Mutating a nanobody against a helix-turn-helix transcriptional regulator

The target was a helix-turn-helix transcriptional regulator from Alphaproteobacteria.

Target sequence, possibly a single domain of the protein: MDEHAREERARAARMLFAANLRRLRRDRGLTQEGLSLESGLRQSYLSEIEAGKRNVSIDNIGVLAHALGVTIGRLFD

Starting nanobody, numbered sequentially along its chain: QVKLQESGGGLVQPGGSLRLSCASSVPLSKLNIGGWYRQAPGKQRELVAGILRSGGTFYADSVKGRFTISRDDAKNTVFLQMNSLTTEDTAVYYCNAFLVESGGLDFYWGQGTQVTVSS

The predicted pose of the binder on its target:
């Protein structure tokens, strides 16, 4: 896979995760600050994730799923 | 199988506007991200705009403020409103969507629609 094609798939994955994170957070009535408190992750980091700008570590995916009370799979719907 | 059909391309003068449409064979609620890419002659395909299922949008820096992506779930259609066009916007525009299936990201592309900005 060339670097351009890899970049396209990475961007798509970040946008998918961002969309699911925002929807799940909003479904629970949480602001980004509220999710920051629940997850222990900084609000600025959550904001960048939801903008599609961050490569989220698998550790932090697990932390977010726990904070939201969902399975990890729900973040990739 | 997801099928995407673009329309709305054509020839337009600099400063003009076009609205591209992308009709989906499946409800947009089942697509994870609908988006637009473009490819100019001799260049790699690049993202122009994307839209989240929540309605959130993403734009390439080169089109911010001039282009607007939107979706109409009742029509199963994603739109790209292109204003203040310049010759640099000349390209084939492709609609893109993807699904998470079978452990991966399955990409679906339309056939493309030509946009030509020329005096």
């Amino acid at each position: 896979m060339d670097e351009h094609a890899r970049e396209e798939r990475a961007r798509a994955a970040r946008m998918l995760f961002a969309a699911n994170l925002r929807r799940l957070r909003r479904d629970r009535g949480l602001t980004q600050e509220g999710l920051s408190l629940e997850s222990g992750l900084r609000q600025s980091y959550l904001s960048e994730i939801e903008a599609g700008k961050r490569n989220v570590s698998i550790d932090n995916i697990g932390v977010l799923a726990h904070a939201l009370g969902v399975t990890i799979g729900r973040l990739f719907d | 199988q997801v099928k995407l059909q673009e329309s709305g391309g054509g020839l337009v003068q600099p400063g003009g506007s076009l609205r591209l449409s992308c009709a989906s064979s499946v409800p947009l609620s089942k697509l994870n991200i609908g988006g637009w890419y473009r490819q100019a002659p001799g260049k790699q395909r690049e993202l122009v705009a994307g839209i989240l299922r929540s309605g959130g949008t993403f734009y390439a820096d080169s089109v911010k403020g001039r282009f607007t992506i939107s979706r109409d779930d009742a029509k199963n259609t994603v739109f790209l409103q292109m204003n203040s066009l310049t010759t640099e916007d000349t390209a084939v525009y492709y609609c893109n969507a993807f699904l998470v299936e079978s452990g991966g990201l399955d990409f679906y592309w339309g056939q493309g629609t030509q946009v030509t900005v020329s005096s």

All structures and effects on binding described here were computed, and none was measured.

The first mutant, I33→A + L105→A, was predicted to diminish binding relative to the starting nanobody. It trimmed two hydrophobic side chains, in CDR1 and CDR3 respectively, to methyl groups. Less nonpolar surface was available for burial, but neither nanobody could be placed reliably on the target, so no particular contact could be blamed.

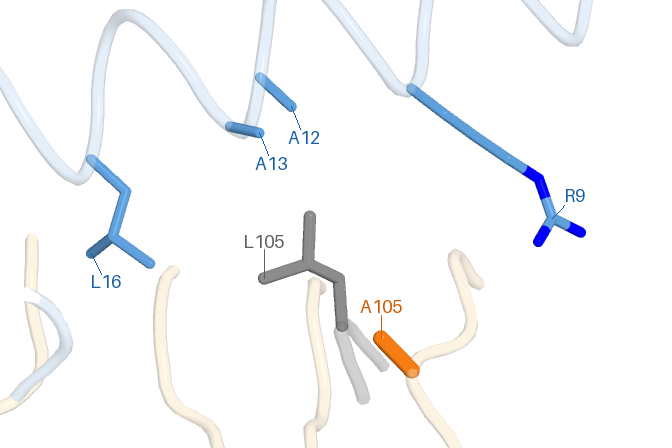
L105→A with target R9, A12, A13 and L16, showing the old side chain in gray, the new one in orange and target residues in blue. Throughout, dashed lines are the polar contacts of just the one model drawn; some don't hold up in repeat predictions, and the text doesn't count them.

Predicted affinity was also lower for I33→F + F107→E. This pair put an aromatic ring into CDR1 and exchanged one in CDR3 for a negative charge. The binding mode remained uncertain, leaving the loss without a structural explanation.

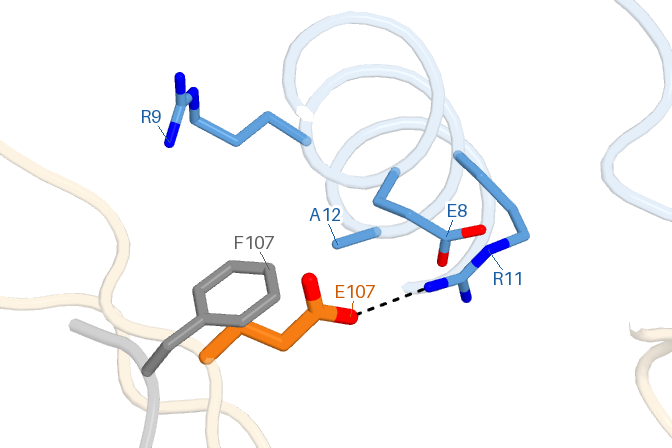
F107→E with target E8, R9, R11 and A12.

With F58→M + F107→L, predicted binding was probably reduced. Both positions, in CDR2 and CDR3, stayed hydrophobic but lost their flat rings. Without a dependable model of the complex, it was unclear whether either ring mattered.

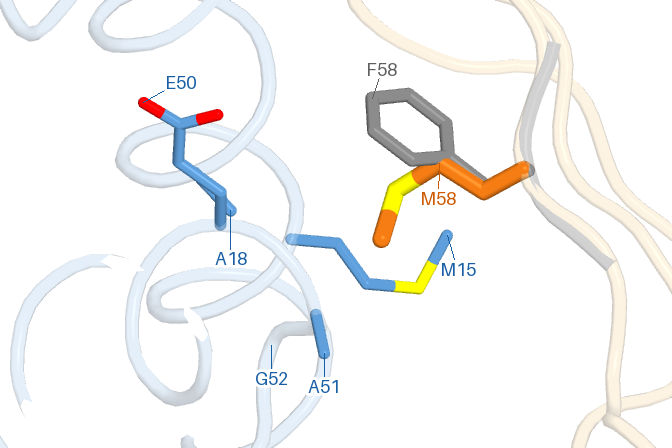
F58→M with target M15, A18, E50, A51 and G52, the old binder overlaid on the new pose.

N32→I + V100→P lowered predicted affinity. Isoleucine removed a hydrogen-bonding amide from CDR1, while proline constrained the backbone of CDR3. Either could have altered a loop's shape, but there were no trustworthy contacts to check this against.

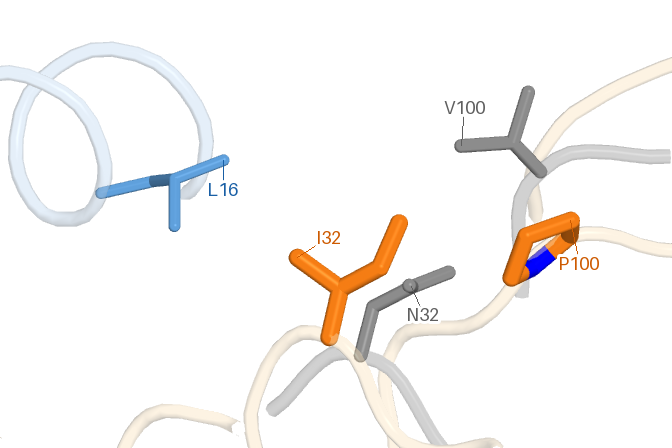
N32→I + V100→P with target L16, the old binder overlaid on the new pose.

F58→L + F107→R was predicted to diminish binding. One phenylalanine became a smaller aliphatic residue and the other a long, positively charged one. The mutant found no well-defined position on the target, and the cause stayed unresolved.

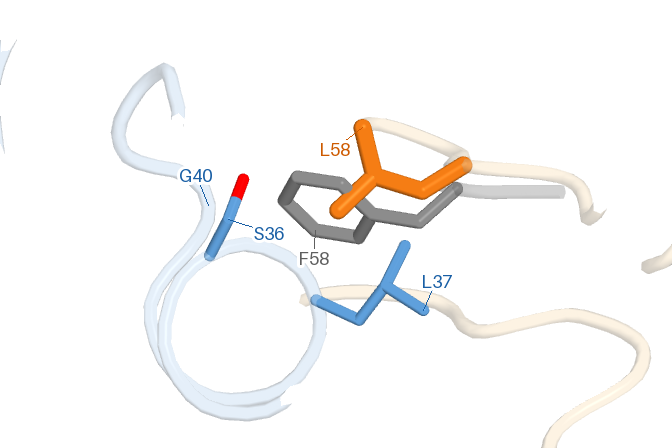
F58→L with target S36, L37 and G40, the old binder overlaid on the new pose.

The single mutation I33→K reduced predicted binding. Lysine is costly to bury without a partner for its charge. Together with the alanine and phenylalanine mutants, this hinted that position 33 preferred a medium-sized aliphatic side chain, although those had carried second mutations and none of the three gave a reliable complex.

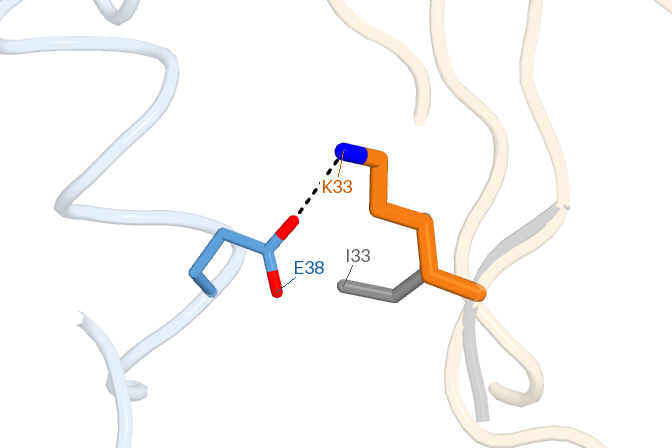
I33→K with target E38, the old binder overlaid on the new pose.

For N32→A + L52→F, predicted affinity was lower. The pair removed a polar group from CDR1 and added bulk to CDR2, again without settled contacts to explain the result. The starting nanobody remained the working design.

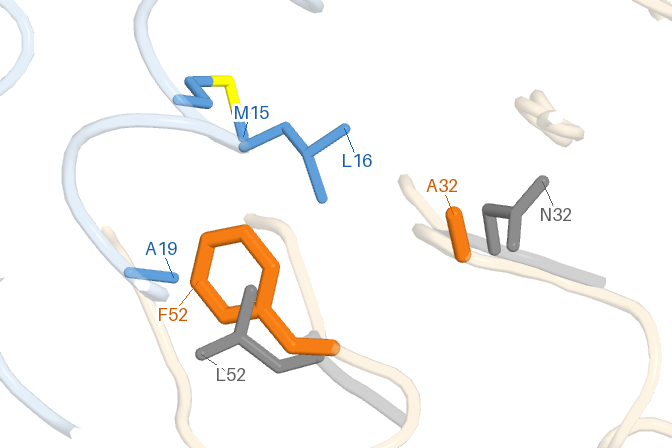
N32→A + L52→F with target M15, L16 and A19, the old binder overlaid on the new pose.

L52→T + T57→M, both in CDR2, was predicted to boost binding, and the complex could now be modelled with confidence. Binder T52 lay against L16 and N20, one turn apart on a target helix, and formed a hydrogen bond to N20. Threonine offers both a methyl group and a hydroxyl, a plausible match for neighboring nonpolar and polar residues. Binder M57 only grazed target A19. The contacts thus pointed toward T52, but the mutations were not tested separately. Both entered the working design.

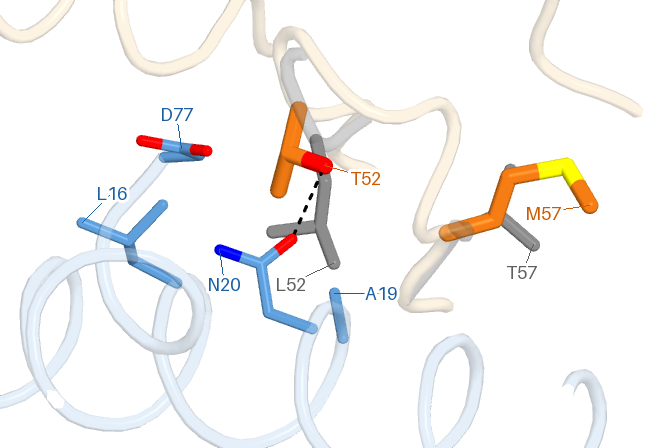
L52→T + T57→M with target L16, A19, N20 and D77, the old binder overlaid on the new pose.

Against this new working design, G50→Y + T52→M reduced predicted binding. In CDR2, G50 had been in marginal contact with target M15, and T52 had engaged target L16 and N20. The mutant no longer had a definite placement. Methionine could not replace the threonine hydroxyl, and tyrosine may have been too large for the space beside a glycine. Either might explain the loss, and neither was kept.

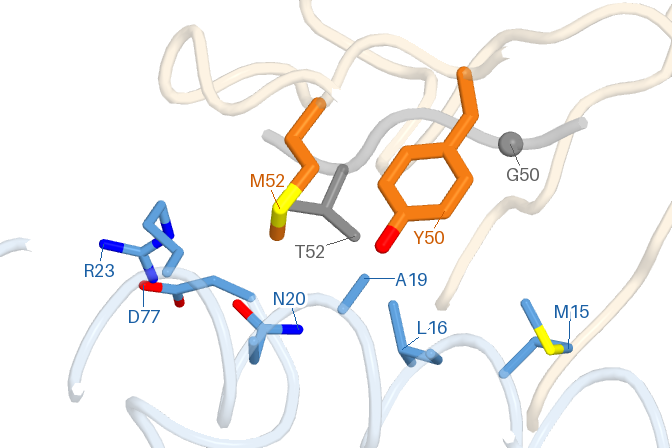
G50→Y + T52→M with target M15, L16, A19, N20, R23 and D77.

F58→L on its own left predicted binding essentially unchanged. The phenylalanine had rested against target M15, A18, A51 and G52, whereas leucine reached only M15 and A51. Elsewhere, binder N32 gained contact with target L16 and a hydrogen bond to the backbone of target F76, which may have offset the smaller footprint. The working design kept F58.

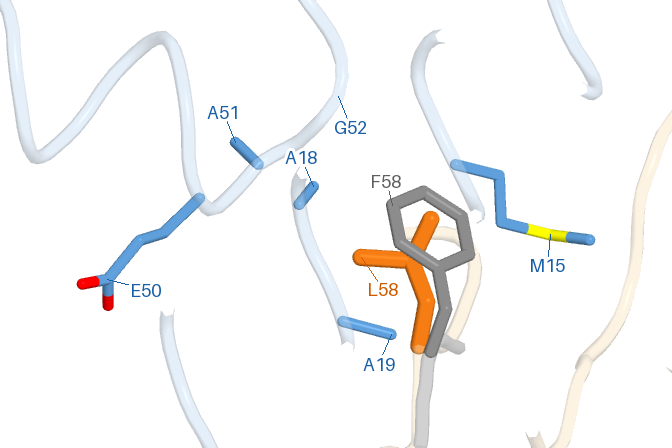
F58→L with target M15, A18, A19, E50, A51 and G52.

Predicted affinity was likewise about the same with F58→A. Alanine retained only the contact with target M15, and binder N32 made the same new interactions as in the leucine mutant. The ring therefore appeared dispensable in this setting, despite the breadth of surface it covered. With no predicted gain, the mutation was not carried forward.

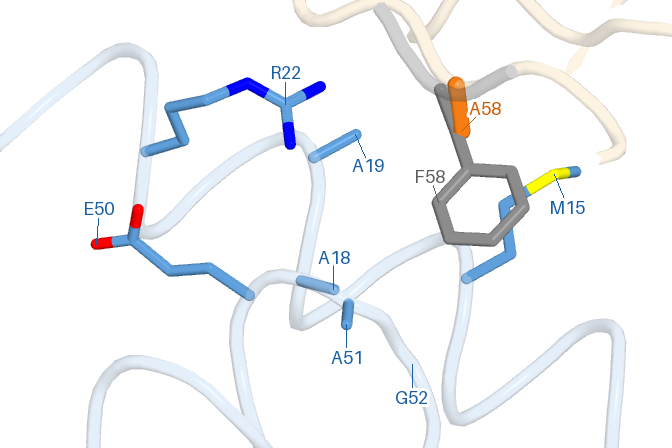
F58→A with target M15, A18, A19, R22, A51 and G52.

I33→L + D106→W made no appreciable difference to predicted binding. Binder I33 had fitted against target M15 and L16, while leucine merely brushed A12 and L16. In CDR3, D106 had formed a salt bridge with target R9, and tryptophan found no lasting contact in its place. Binder F58 also lost touch with target A18. These losses may have been balanced by binder N32, which met target L16 and D77 and hydrogen-bonded to the backbone of F76. The working design stayed as it was.

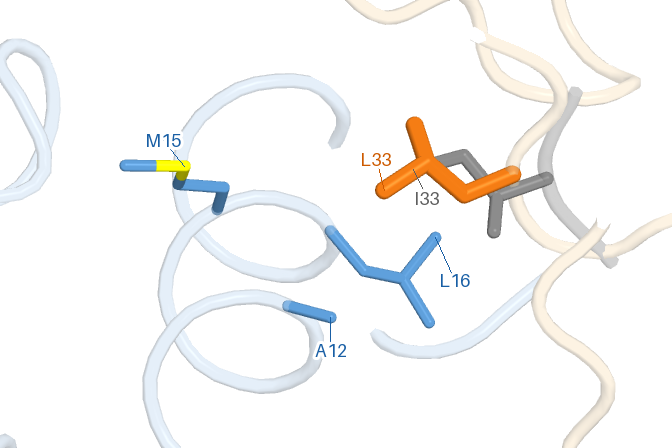
I33→L with target A12, M15 and L16.

With G56→A + F98→W, predicted affinity was much higher. In CDR2, G56 had only skimmed target A19, N20 and R23, and alanine now sat against A19 and R23. In CDR3, F98 had made no persistent contact, but the larger tryptophan reached target A12 and A13. Alanines leave a low, nonpolar patch on a helix, which a broad indole ring is well shaped to cover.

The surrounding interface also shifted. Binder I33 moved from target M15 to A12, binder S54 met target D77, and binder F58 met target A19. Binder T52 lost its close packing with target N20, and the backbone of binder G55 lost a hydrogen bond to target R23. Both mutations plausibly filled gaps along the helix, though their shares could not be separated, and both joined the working design.

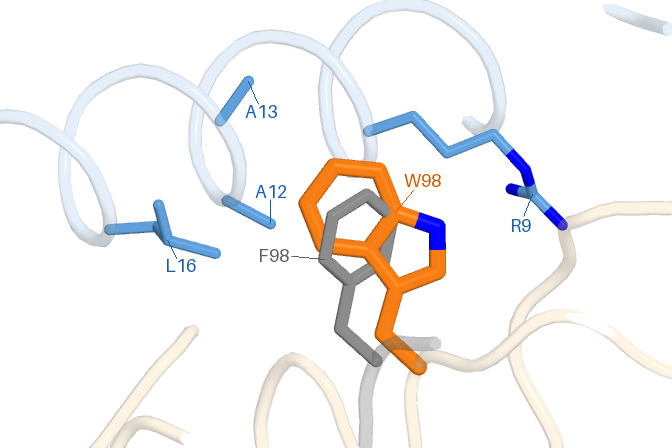
F98→W with target R9, A12, A13 and L16.

S54→Q, in CDR2, improved predicted binding. Serine had touched target D77 and formed hydrogen bonds to target N20 and, through its own backbone, to target R23. Glutamine preserved both bonds, lay against N20, and added hydrogen bonds to the backbone of target R74 and D77. Binder T52 also regained its packing with target N20. The longer side chain probably helped by carrying an amide far enough to link the helix with the C-terminal end of the target chain. Q54 was carried forward.

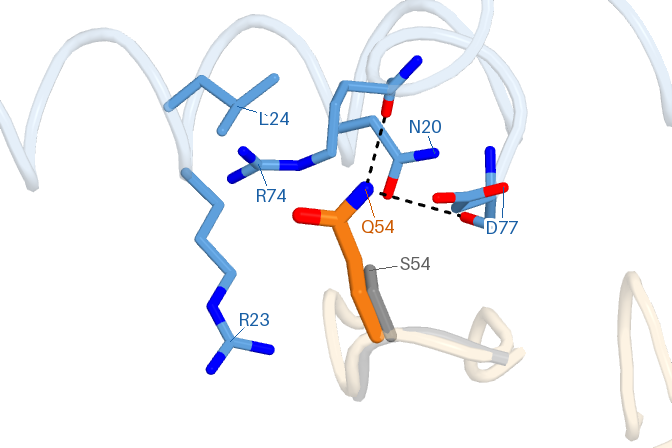
S54→Q with target N20, R23, L24, R74 and D77.

E101→S + F107→D, both in CDR3, was predicted to diminish binding sharply. Position 101 had no stable contact before or after. Binder F107, however, had lain across target E8, R9 and A12, and aspartate held none of these. Binder I33 also lost target A12 and L16, while binder L47 shifted from target R11 to A12 and binder F58 gained target L16. Losing the ring and placing a negative charge near target E8 was the likelier cause, although an effect of E101→S could not be excluded. The pair was dropped.

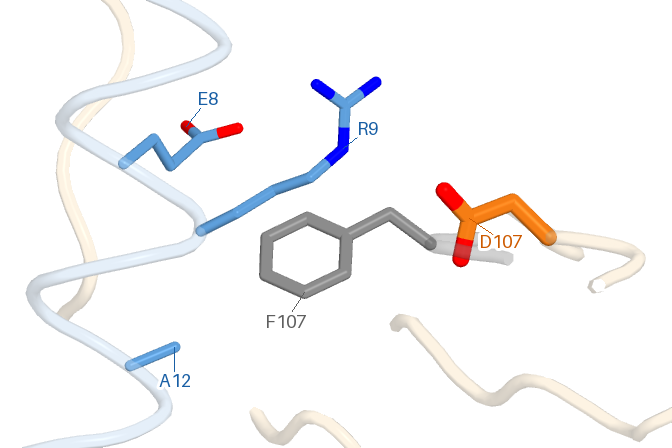
F107→D with target E8, R9 and A12.

Predicted affinity was far lower for V100→Y. This CDR3 valine had not consistently touched the target, and tyrosine made only glancing contact with target R9, A12, A13 and L16. Binder L105 gained contact with target R9, but binder I33, Q44 and L47 lost their packing against target A12, H4 and R11, respectively. The ring may have crowded the patch already covered by binder W98 and displaced the nanobody. V100 was retained.

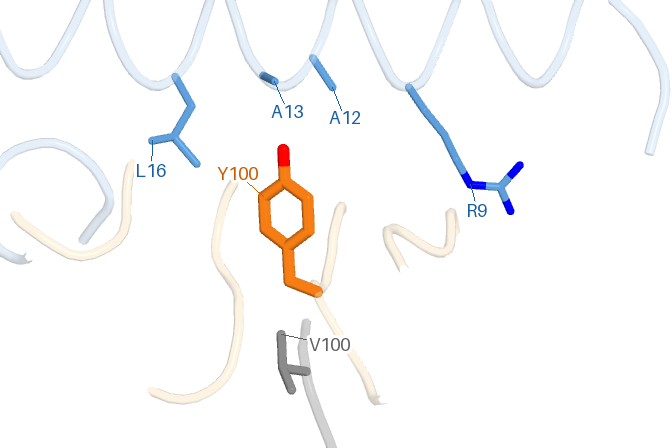
V100→Y with target R9, A12, A13 and L16.

The best design overall carried L52→T + S54→Q + G56→A + T57→M + F98→W. Its interface was confidently modelled, and its predicted affinity was far higher than that of the starting nanobody.

Final sequence: QVKLQESGGGLVQPGGSLRLSCASSVPLSKLNIGGWYRQAPGKQRELVAGITRQGAMFYADSVKGRFTISRDDAKNTVFLQMNSLTTEDTAVYYCNAWLVESGGLDFYWGQGTQVTVSS

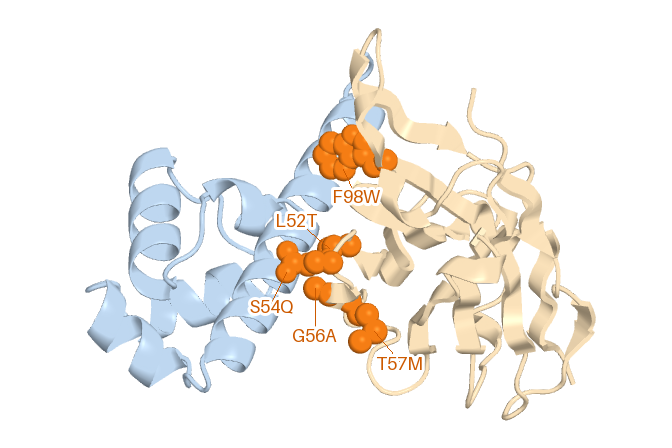
The whole final complex, with the target in pale blue, the binder in pale orange and the side chains that differ from the start as orange spheres.

For this target, the predictions favored close nonpolar coverage of the helical face bearing A12, A13, M15, L16 and A19. On the binder, that meant aliphatic I33, small A56, and aromatic W98 and F107. Binder F58 also lay on this face, although leucine and alanine were tolerated there in an earlier working design.

Around that face, the predictions favored matched polar groups. Binder T52 and Q54 hydrogen-bonded to target N20, with the glutamine also reaching the backbone of target R74 and D77. Binder R53 and framework R45 formed salt bridges with target D77 and E8, while framework Q44 and L47 met target H4 and R11, though none of these was varied. Binder M57 bonded to target R22 through its backbone, so its side-chain preference remained open.

The predictions disfavored lysine at binder position 33 and tyrosine at 100, along with paired mutations that put a large hydrophobic residue at 52 or a charge at 107. Added bulk appeared to be favored where it closed a gap or reached a hydrogen-bond partner, and disfavored where it traded established packing for glancing contact.